# Antibody mutations at an arginine-centered site on artemin a

An arginine on a strand of artemin a, from percomorph fish, sits at the center of this site, touched by both antibody chains.

Target: PKRPKGSASCRVEKRQTRVRELGLGYDSDEIVLFKYCVGSCRPARRNYDLALGALAARGAISARKVSGRPCCRPTRYETVSFMDARAMWQTIRWLSAADCGCVG

Starting Fv: VH: EVQLVQSGAEVKKPGESLRISCKGSGYTFTDYYIEWVRQMPGKGLEWMGDIDIYKGDTNYSPSFQGHVTISADKSISTAYLQWSSLKASDTAMYYCARIPAPFGEGANYWGQGTLVTVSS VL: DIVMTQTPLSLPVTPGEPASISCKSSQSLYIGVFGRNGLTWYLQKPGQSPQLLIYWASNRASGVPDRFSGSGSGTDFTLKISRVEAEDVGVYYCQNPFFLPATFGQGTKLEIK

Here is the predicted structure of the unmutated complex.
Amino acid sequence: PKRPKGSASCRVEKRQTRVRELGLGYDSDEIVLFKYCVGSCRPARRNYDLALGALAARGAISARKVSGRPCCRPTRYETVSFMDARAMWQTIRWLSAADCGCVG
Amino acid sequence: EVQLVQSGAEVKKPGESLRISCKGSGYTFTDYYIEWVRQMPGKGLEWMGDIDIYKGDTNYSPSFQGHVTISADKSISTAYLQWSSLKASDTAMYYCARIPAPFGEGANYWGQGTLVTVSS
Amino acid sequence: DIVMTQTPLSLPVTPGEPASISCKSSQSLYIGVFGRNGLTWYLQKPGQSPQLLIYWASNRASGVPDRFSGSGSGTDFTLKISRVEAEDVGVYYCQNPFFLPATFGQGTKLEIK
């Protein structure tokens, strides 16, 4: 039996995303692989209710934690490249999570 | 403590090769990018390029593409900037830097600089 | 390439007075997936390596006094020093660290006068 779905640990998750959805001002339908961190850290904290998907509406919410509990965050970043609508190559440093871990 | 220690000053002639180094200590070297920044005498900062230490992938400013090579040896926590053929216009101070994570998870650290002088 | 334009290029300031430095980018630095602007400020004191002051346009780096503040969005950014001290002398640079190449502004030289 494999791991229960509801207790997933901190990990990288991938999503095919249109460039225009990244909010960078590029109007391009090109698909890129956007990678981000999901999951929870250490049972001492209940992190299952955190909405870590999509745009973290107040990234400061997780960064503003008043407790010192560990959070699932990128430990390495990677670059995303794509062709914009004018056929010009664009490269955005650190846009995707390359690896995730419990920080804090 | 986190440190980036660069190799010493160099005096070279045009056409010679050169490799300068940047050794990191006090942190997990593979967790961060290292970038190289040029500062010509009396001038501002110019981004030259960077390297993802973990993967070995590099990015270069168009101004330096094909003129310099950025590399690293992660077994000794060292990044390199290399010219196969120096020009007099390469005379400058060269810094390496561990740039902060996008979410501010570490302090910014810069090497002390390596002065390269290229003259006939 | 994104051009980063700083004004003024030279800034003489009386100690204890405020200072303000403008940085304009030729293209928006807003990163919608993060809800933040990718704009960094550095100080290079005379004879020293640059040091990080502000990241994400408004976040002070560790150890940076709270008299330094960053603001702005899109293409217009400002670094303010509420009360200039002698140790603040040097050249201030803004940088676009995300949209490669990671260009710097020309620098603003702050001097005590």
């Amino acid at each position: 039996p494999k791991r229960p779905k509801g207790s997933a640990s901190c990990r990288v998750e991938k999503r095919q995303t249109r460039v225009r959805e990244l909010g960078l001002g590029y109007d391009s339908d090109e698909i890129v692989l956007f990678k981000y961190c999901v999951g929870s850290c250490r049972p001492a904290r209940r992190n299952y209710d955190l909405a870590l998907g999509a745009l973290a509406a107040r990234g400061a919410i997780s960064a503003r934690k008043v407790s010192g509990r560990p959070c699932c965050r990128p430990t390495r970043y990677e670059t995303v490249s794509f062709m914009d609508a004018r056929a010009m190559w664009q490269t955005i440093r650190w846009l995707s999570a390359a690896d995730c871990g419990c920080v804090g | 403590e986190v440190q980036l220690v660069q190799s010493g000053a160099e005096v070279k002639k045009p056409g010679e090769s050169l490799r300068i180094s940047c050794k990191g200590s006090g942190y997990t070297f593979t967790d961060y990018y290292i970038e190289w920044v040029r500062q010509m005498p009396g001038k501002g900062l110019e981004w030259m390029g960077d390297i993802d230490i973990y993967k070995g992938d590099t990015n270069y400013s168009p101004s330096f593409q094909g003129h310099v090579t950025i590399s690293a040896d992660k077994s000794i926590s060292t990044a390199y900037l290399q010219w196969s053929s120096l020009k007099a216009s390469d005379t400058a101070m060269y810094y390496c830097a561990r740039i902060p994570a996008p979410f501010g998870e570490g302090a910014n650290y810069w090497g002390q600089g390596t002065l390269v002088t290229v003259s006939s | 390439d994104i051009v980063m334009t700083q004004t003024p290029l030279s800034l003489p300031v009386t100690p204890g007075e405020p200072a303000s430095i403008s940085c304009k980018s030729s293209q928006s630095l807003y990163i919608g997936v993060f809800g933040r602007n990718g704009l960094t400020w550095y100080l290079q004191k005379p004879g020293q390596s640059p040091q990080l002051l502000i990241y994400w346009a408004s976040n002070r780096a560790s150890g940076v006094p709270d008299r330094f503040s960053g603001s702005g969005s899109g293409t217009d950014f400002t670094l303010k020093i509420s009360r200039v001290e002698a140790e603040d002398v040097g050249v201030y640079y803004c940088q676009n660290p995300f949209f490669l190449p990671a260009t710097f502004g020309q620098g603003t030289k702050l001097e005590i006068k």

Every structure and binding verdict here comes from computation, not experiment. Numbering runs sequentially along each chain.

That arginine, target Arg93, forms salt bridges with heavy Glu35 and Asp50, while both chains pack against neighboring target Trp94. Each variant is built on and compared with the baseline, the best design so far.

## Heavy p.Tyr54Phe, p.Pro100Glu; light p.Gly32Glu, p.Val33Gly

Q: What follows from changing CDR-H2, H3 and L1 together?

A: The variant ranks far worse, with no reliable pose. Light Gly32 and Val33 originally form backbone hydrogen bonds with target Gly23 and Leu22. Disturbing them may contribute, but no mutation is isolated.

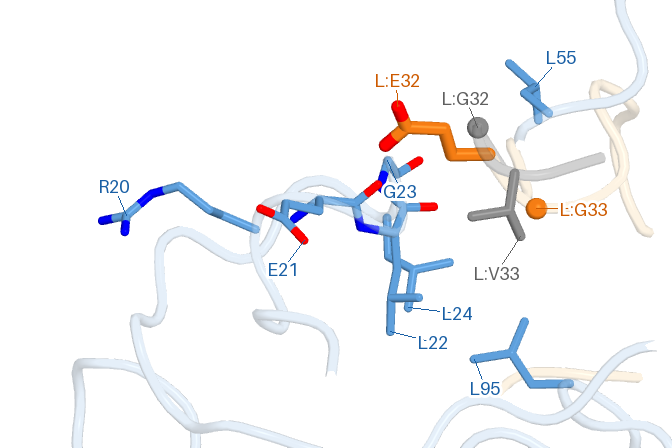
Light p.Val33Gly and p.Gly32Glu are overlaid on the baseline pose near target Leu22 and Gly23, with old side chains gray, new ones orange and target residues blue. The close-ups each come from a single predicted structure, whose polar contacts are dashed; the discussion ignores those that don't recur across predictions.

## Light p.Phe99Leu

Q: Can leucine replace this CDR-L3 ring?

A: Predicted affinity is far lower, and the pose is uncertain. Phenylalanine rests against target Leu24, Tyr26 and Ile92, a hydrophobic patch that the smaller leucine probably cannot span.

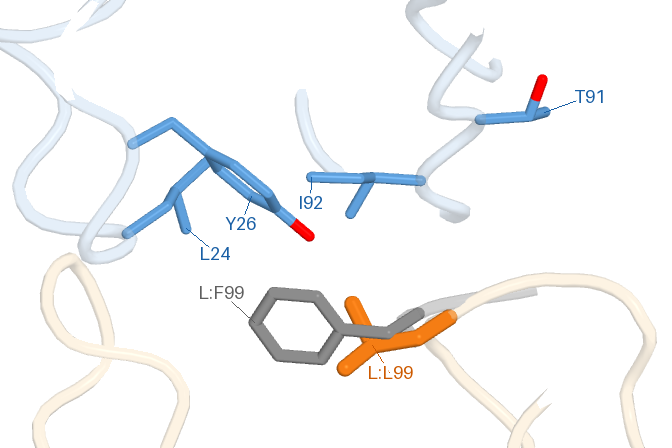
Light p.Phe99Leu appears beside target Leu24, Tyr26 and Ile92.

## Heavy p.Asp50Met; light p.Arg36Asn, p.Pro97Met, p.Leu100Met

Q: How do three methionines and an asparagine fare?

A: Computed binding goes down sharply, leaving no dependable structure. Heavy Asp50 and light Pro97 and Leu100 all engage target Arg93 in the baseline. Removing the acid's charge is one plausible cause.

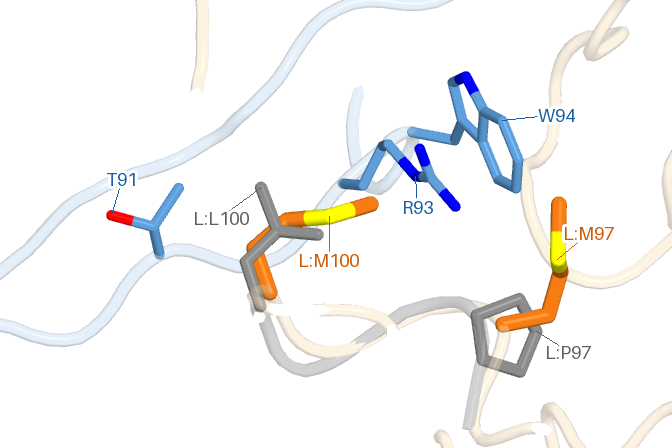
Light p.Leu100Met and p.Pro97Met are overlaid on the baseline pose near target Thr91 and Arg93.

## Light p.Phe34Met

Q: What does a flexible side chain do here in CDR-L1?

A: It ranks worse. Phenylalanine leans on target Leu95, whereas methionine only grazes target Trp94. Heavy Tyr33 also loses its packing against target Arg93 and Trp94, suggesting a wider disturbance.

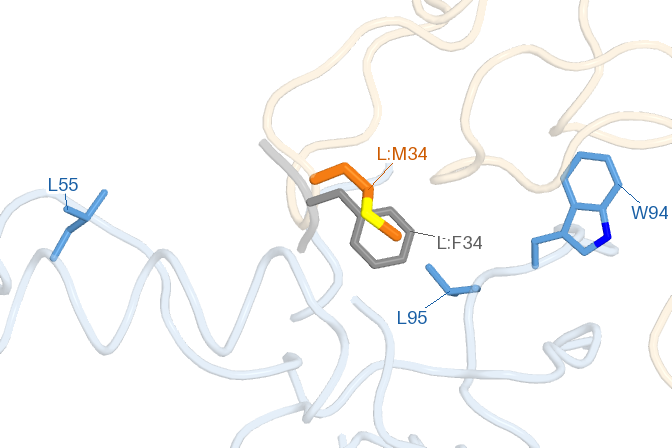
Light p.Phe34Met is shown with target Trp94 and Leu95.

## Heavy p.Pro102Val; light p.Tyr30Ile, p.Gly32Phe, p.Pro97Asp

Q: What happens when two prolines, a tyrosine and a glycine are replaced?

A: The set is computed to be strongly unfavorable, and its placement is unclear. Heavy Pro102 normally touches target Tyr77 and Trp94, and the light Pro97 backbone bonds to target Arg93. Their loops may lose shape.

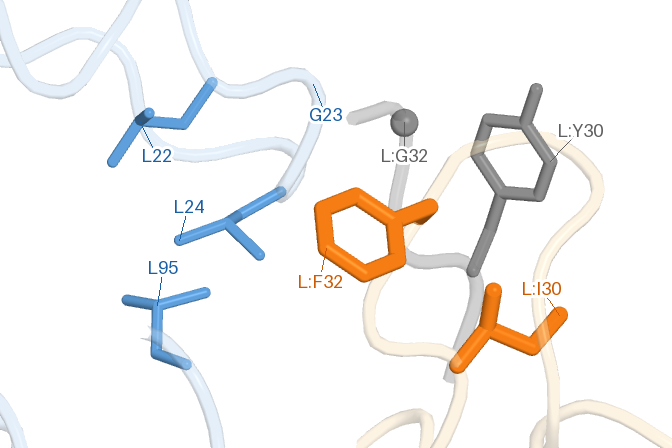
Light p.Gly32Phe and p.Tyr30Ile appear near target Gly23 and Leu24.

## Light p.Phe98Leu

Q: Does leucine suit this CDR-L3 position?

A: Computed binding goes far down, with no trustworthy pose. Phenylalanine packs against target Trp94 while its backbone pairs with target Arg93. Leucine may support that arrangement poorly.

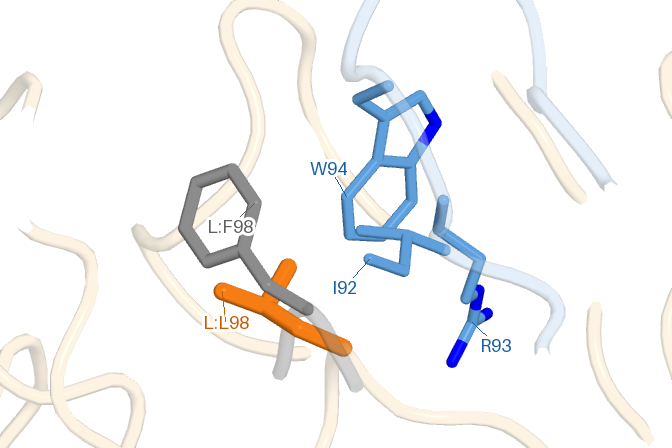
Light p.Phe98Leu is drawn with target Arg93 and Trp94.

## Heavy p.Asp31Glu, p.Tyr33Thr; light p.Phe34Val, p.Phe98Tyr

Q: What comes of changing three aromatics and an acid?

A: This variant ranks much worse and cannot be placed reliably. It removes the heavy Tyr33 ring from target Arg93 and Trp94 and the light Phe34 ring from target Leu95, which may cost too much packing.

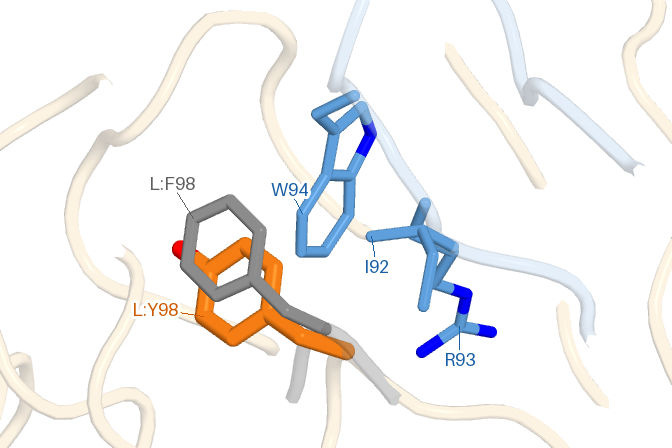
Light p.Phe98Tyr appears beside target Arg93 and Trp94.

## Heavy p.Tyr33Trp, p.Ile99Thr, p.Ala101Asn; light p.Phe34His

Q: How does a larger ring fare alongside three more polar residues?

A: Predicted affinity is higher, and all four mutations enter the baseline. Heavy Trp33 trades a hydrogen bond to target Thr79 for packing and still covers target Arg93 and Trp94. Heavy Thr99 and Asn101 preserve contact with target Trp94 and Tyr77, respectively. Light His34 only brushes target Leu95, which light Val33 now packs against. The broader indole may help, but the credit cannot be divided.

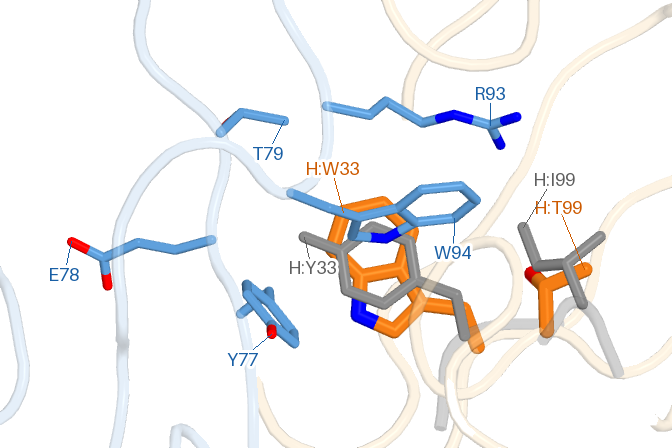
Heavy p.Tyr33Trp and p.Ile99Thr are shown with target Thr79, Arg93 and Trp94.

## Heavy p.Glu35Lys, p.Tyr54Phe; light p.Phe98Arg, p.Phe99Leu

Q: What does a set with two new positive charges do?

A: Computed binding goes down steeply, and no clear pose emerges. Lysine replaces a salt-bridge partner of target Arg93, so repulsion is likely. The set also includes light p.Phe99Leu, already unfavorable alone.

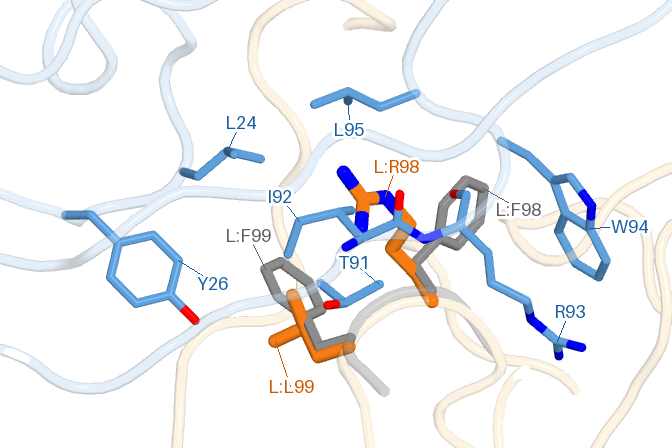
Light p.Phe98Arg and p.Phe99Leu are overlaid on the baseline pose near target Tyr26, Arg93 and Trp94.

## Heavy p.Thr99Tyr, p.Asn101Leu; light p.Pro97Trp, p.Phe98His

Q: How does remodeling both CDR3 loops turn out?

A: It ranks worse. Light Trp97 adds packing against target Trp94, and light His34 gains contact with target Leu95. However, heavy Leu101 gives up target Tyr77, a loss that may offset those gains.

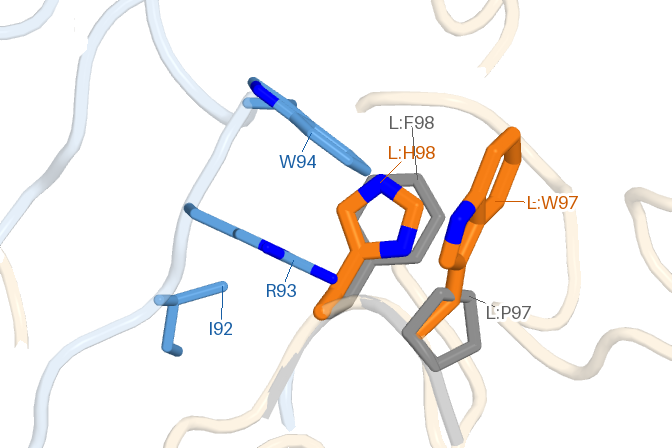
Light p.Phe98His and p.Pro97Trp appear with target Arg93 and Trp94.

## Light p.Gly32Pro

Q: What if this CDR-L1 glycine becomes proline?

A: Computed binding goes up, and the baseline takes the mutation. Packing against target Gly23 and Leu24 replaces a backbone hydrogen bond to Gly23, while light Val33 loses its bond and packing with target Leu22. A stiffer loop and added nonpolar contact may outweigh the losses.

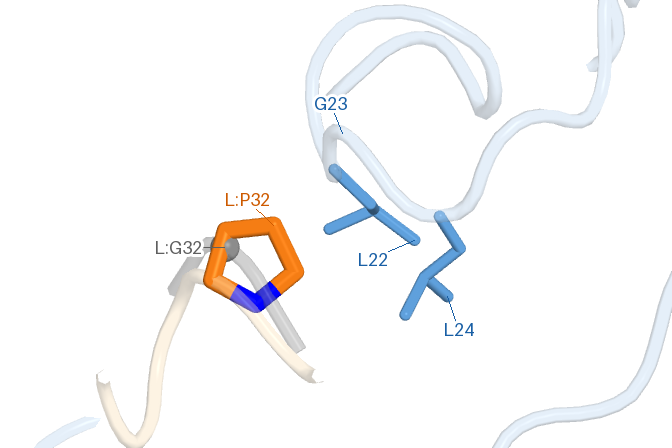
Light p.Gly32Pro is drawn beside target Leu22, Gly23 and Leu24.

## Heavy p.Trp33Ser, p.Pro100Val, p.Pro102Asn; light p.Pro32Leu

Q: What results from replacing a tryptophan and three prolines?

A: Predicted affinity is lower. Heavy Ser33 keeps none of tryptophan's packing against target Thr79, Arg93 and Trp94. Heavy residue 102 shifts from target Tyr77 and Trp94 to Thr75 and Arg76. Uncovering the site's center probably contributes.

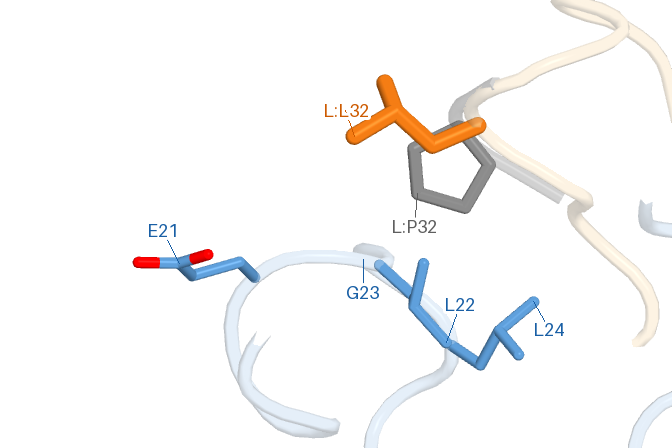
Light p.Pro32Leu appears near target Leu22, Gly23 and Leu24.

## Light p.Phe98Ile

Q: How does isoleucine do in CDR-L3?

A: The ranking is about the same, so the baseline stands. The backbone bond to target Arg93 and packing against target Trp94 persist. A ring thus seems dispensable, though the contacts do not explain why leucine fares so differently on the earlier baseline.

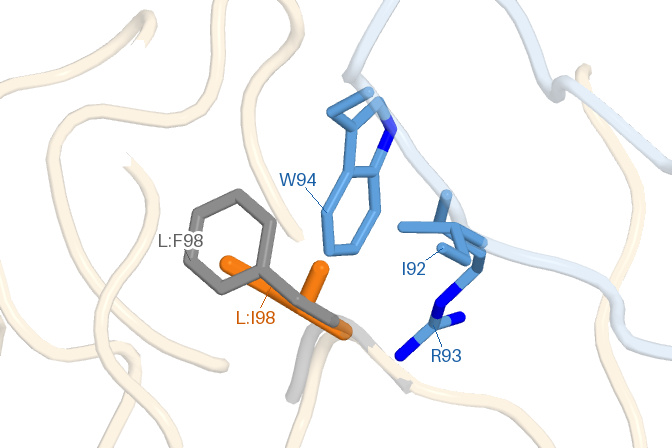
Light p.Phe98Ile is shown with target Arg93 and Trp94.

## Heavy p.Tyr54Trp

Q: Does ring size matter here in CDR-H2?

A: Predicted affinity is essentially unchanged, and tyrosine stays. Either ring lies against target Arg76, and the larger finds no new partner.

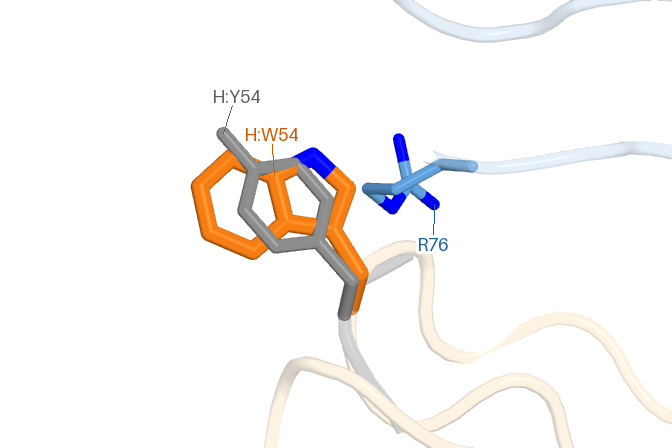
Heavy p.Tyr54Trp appears beside target Arg76.

## Heavy p.Thr99Glu

Q: What does an acid do in CDR-H3?

A: It is computed to be unfavorable. Glutamate touches target Trp94 as threonine does, but gains no salt bridge. Partly burying an unpaired charge may be the cost.

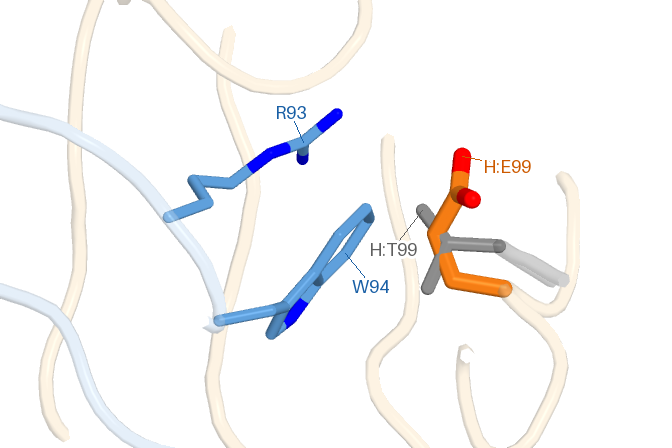
Heavy p.Thr99Glu is drawn with target Arg93 and Trp94.

## Heavy p.Glu35Gln, p.Pro102Asp; light p.Ile31Val, p.His34Tyr

Q: What if one acid goes and another arrives while CDR-L1 changes?

A: The variant ranks far worse and lacks a credible pose. Glutamine cannot keep the salt bridge to target Arg93, and aspartate may be ill suited to proline's place against target Tyr77 and Trp94.

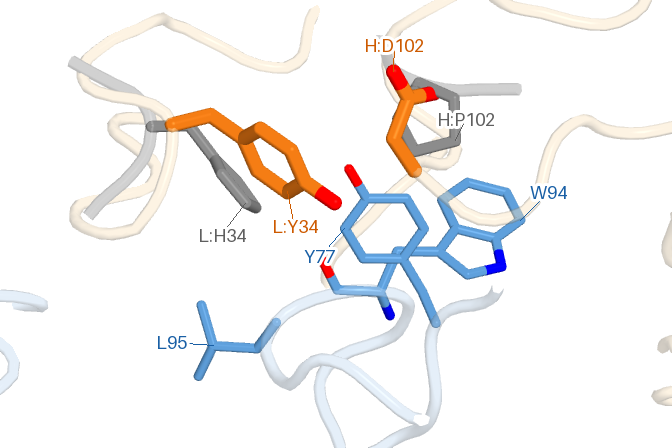
Light p.His34Tyr and heavy p.Pro102Asp are overlaid on the baseline pose near target Tyr77 and Trp94.

## Heavy p.Pro100Asn

Q: How does asparagine compare with this CDR-H3 proline?

A: It ranks better and joins the baseline. Proline only grazes target Trp94, and asparagine has no lasting target contact. Yet heavy Asn101 now reaches target Trp94, and heavy Phe103 reaches target Pro74 and Thr75. A freer backbone may let these neighbors settle.

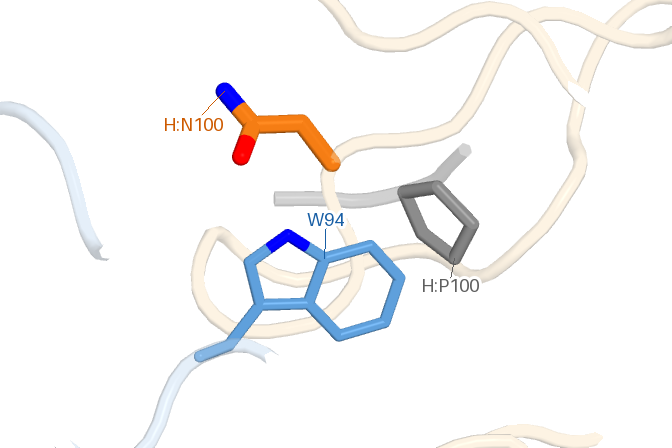
Heavy p.Pro100Asn appears near target Trp94.

## Heavy p.Glu35Asp, p.Asn59Trp, p.Pro102Ile; light p.Leu100Tyr

Q: What do a shorter acid and three bulkier residues yield?

A: Predicted affinity is far lower, although heavy Asp35 keeps the salt bridge to target Arg93. Heavy Ile102 loses proline's packing, and heavy Phe103 releases target Pro74, Thr75 and Tyr77. The loosened CDR-H3 is a likely contributor.

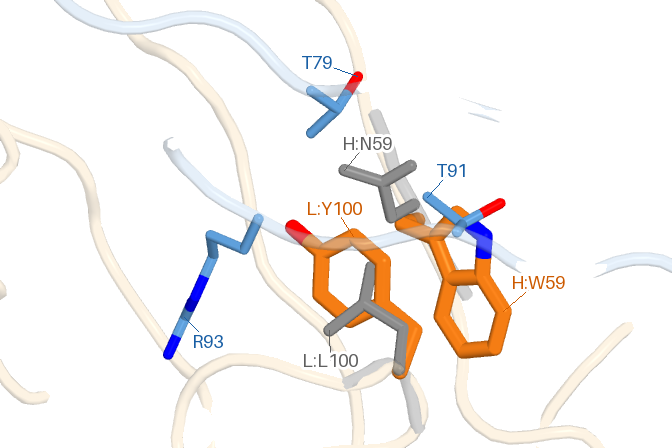
Light p.Leu100Tyr and heavy p.Asn59Trp are shown with target Thr79, Thr91 and Arg93.

## The resulting design

The best design carries heavy p.Tyr33Trp, p.Ile99Thr, p.Pro100Asn and p.Ala101Asn with light p.Gly32Pro and p.Phe34His. It ranks far better than the start, with a confidently predicted interface.

Final Fv: VH: EVQLVQSGAEVKKPGESLRISCKGSGYTFTDYWIEWVRQMPGKGLEWMGDIDIYKGDTNYSPSFQGHVTISADKSISTAYLQWSSLKASDTAMYYCARTNNPFGEGANYWGQGTLVTVSS VL: DIVMTQTPLSLPVTPGEPASISCKSSQSLYIPVHGRNGLTWYLQKPGQSPQLLIYWASNRASGVPDRFSGSGSGTDFTLKISRVEAEDVGVYYCQNPFFLPATFGQGTKLEIK

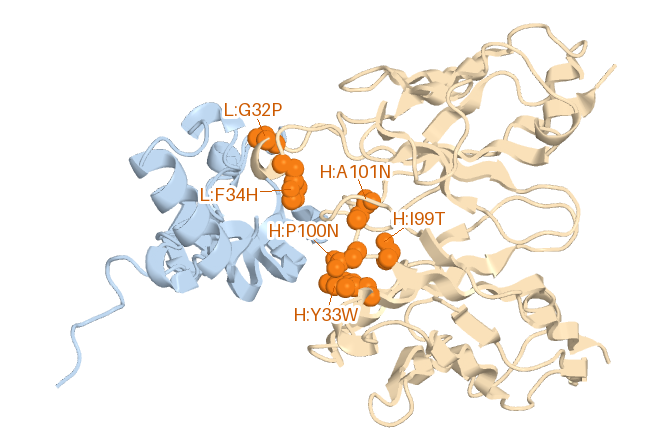
The whole complex shows the target in pale blue, the binder in pale orange and the mutated side chains as orange spheres.

## What this target wants

The predictions favor acids at heavy 35 and 50 to pair with target Arg93, and a light 97–100 backbone that hydrogen-bonds to target Arg93 and Thr91. Around this core, they favor a large aromatic at heavy 33, proline at heavy 102 against target Tyr77 and Trp94, and phenylalanine at light 99 across target Leu24, Tyr26 and Ile92. Evidence for the heavy positions here comes only from combined mutations.

Loop preferences are local: proline ranks above glycine at light 32, but below asparagine at heavy 100. The predictions disfavor leucine at light 98 or 99, methionine at light 34, glutamate at heavy 99, and combinations that strip target Arg93 of an acidic partner.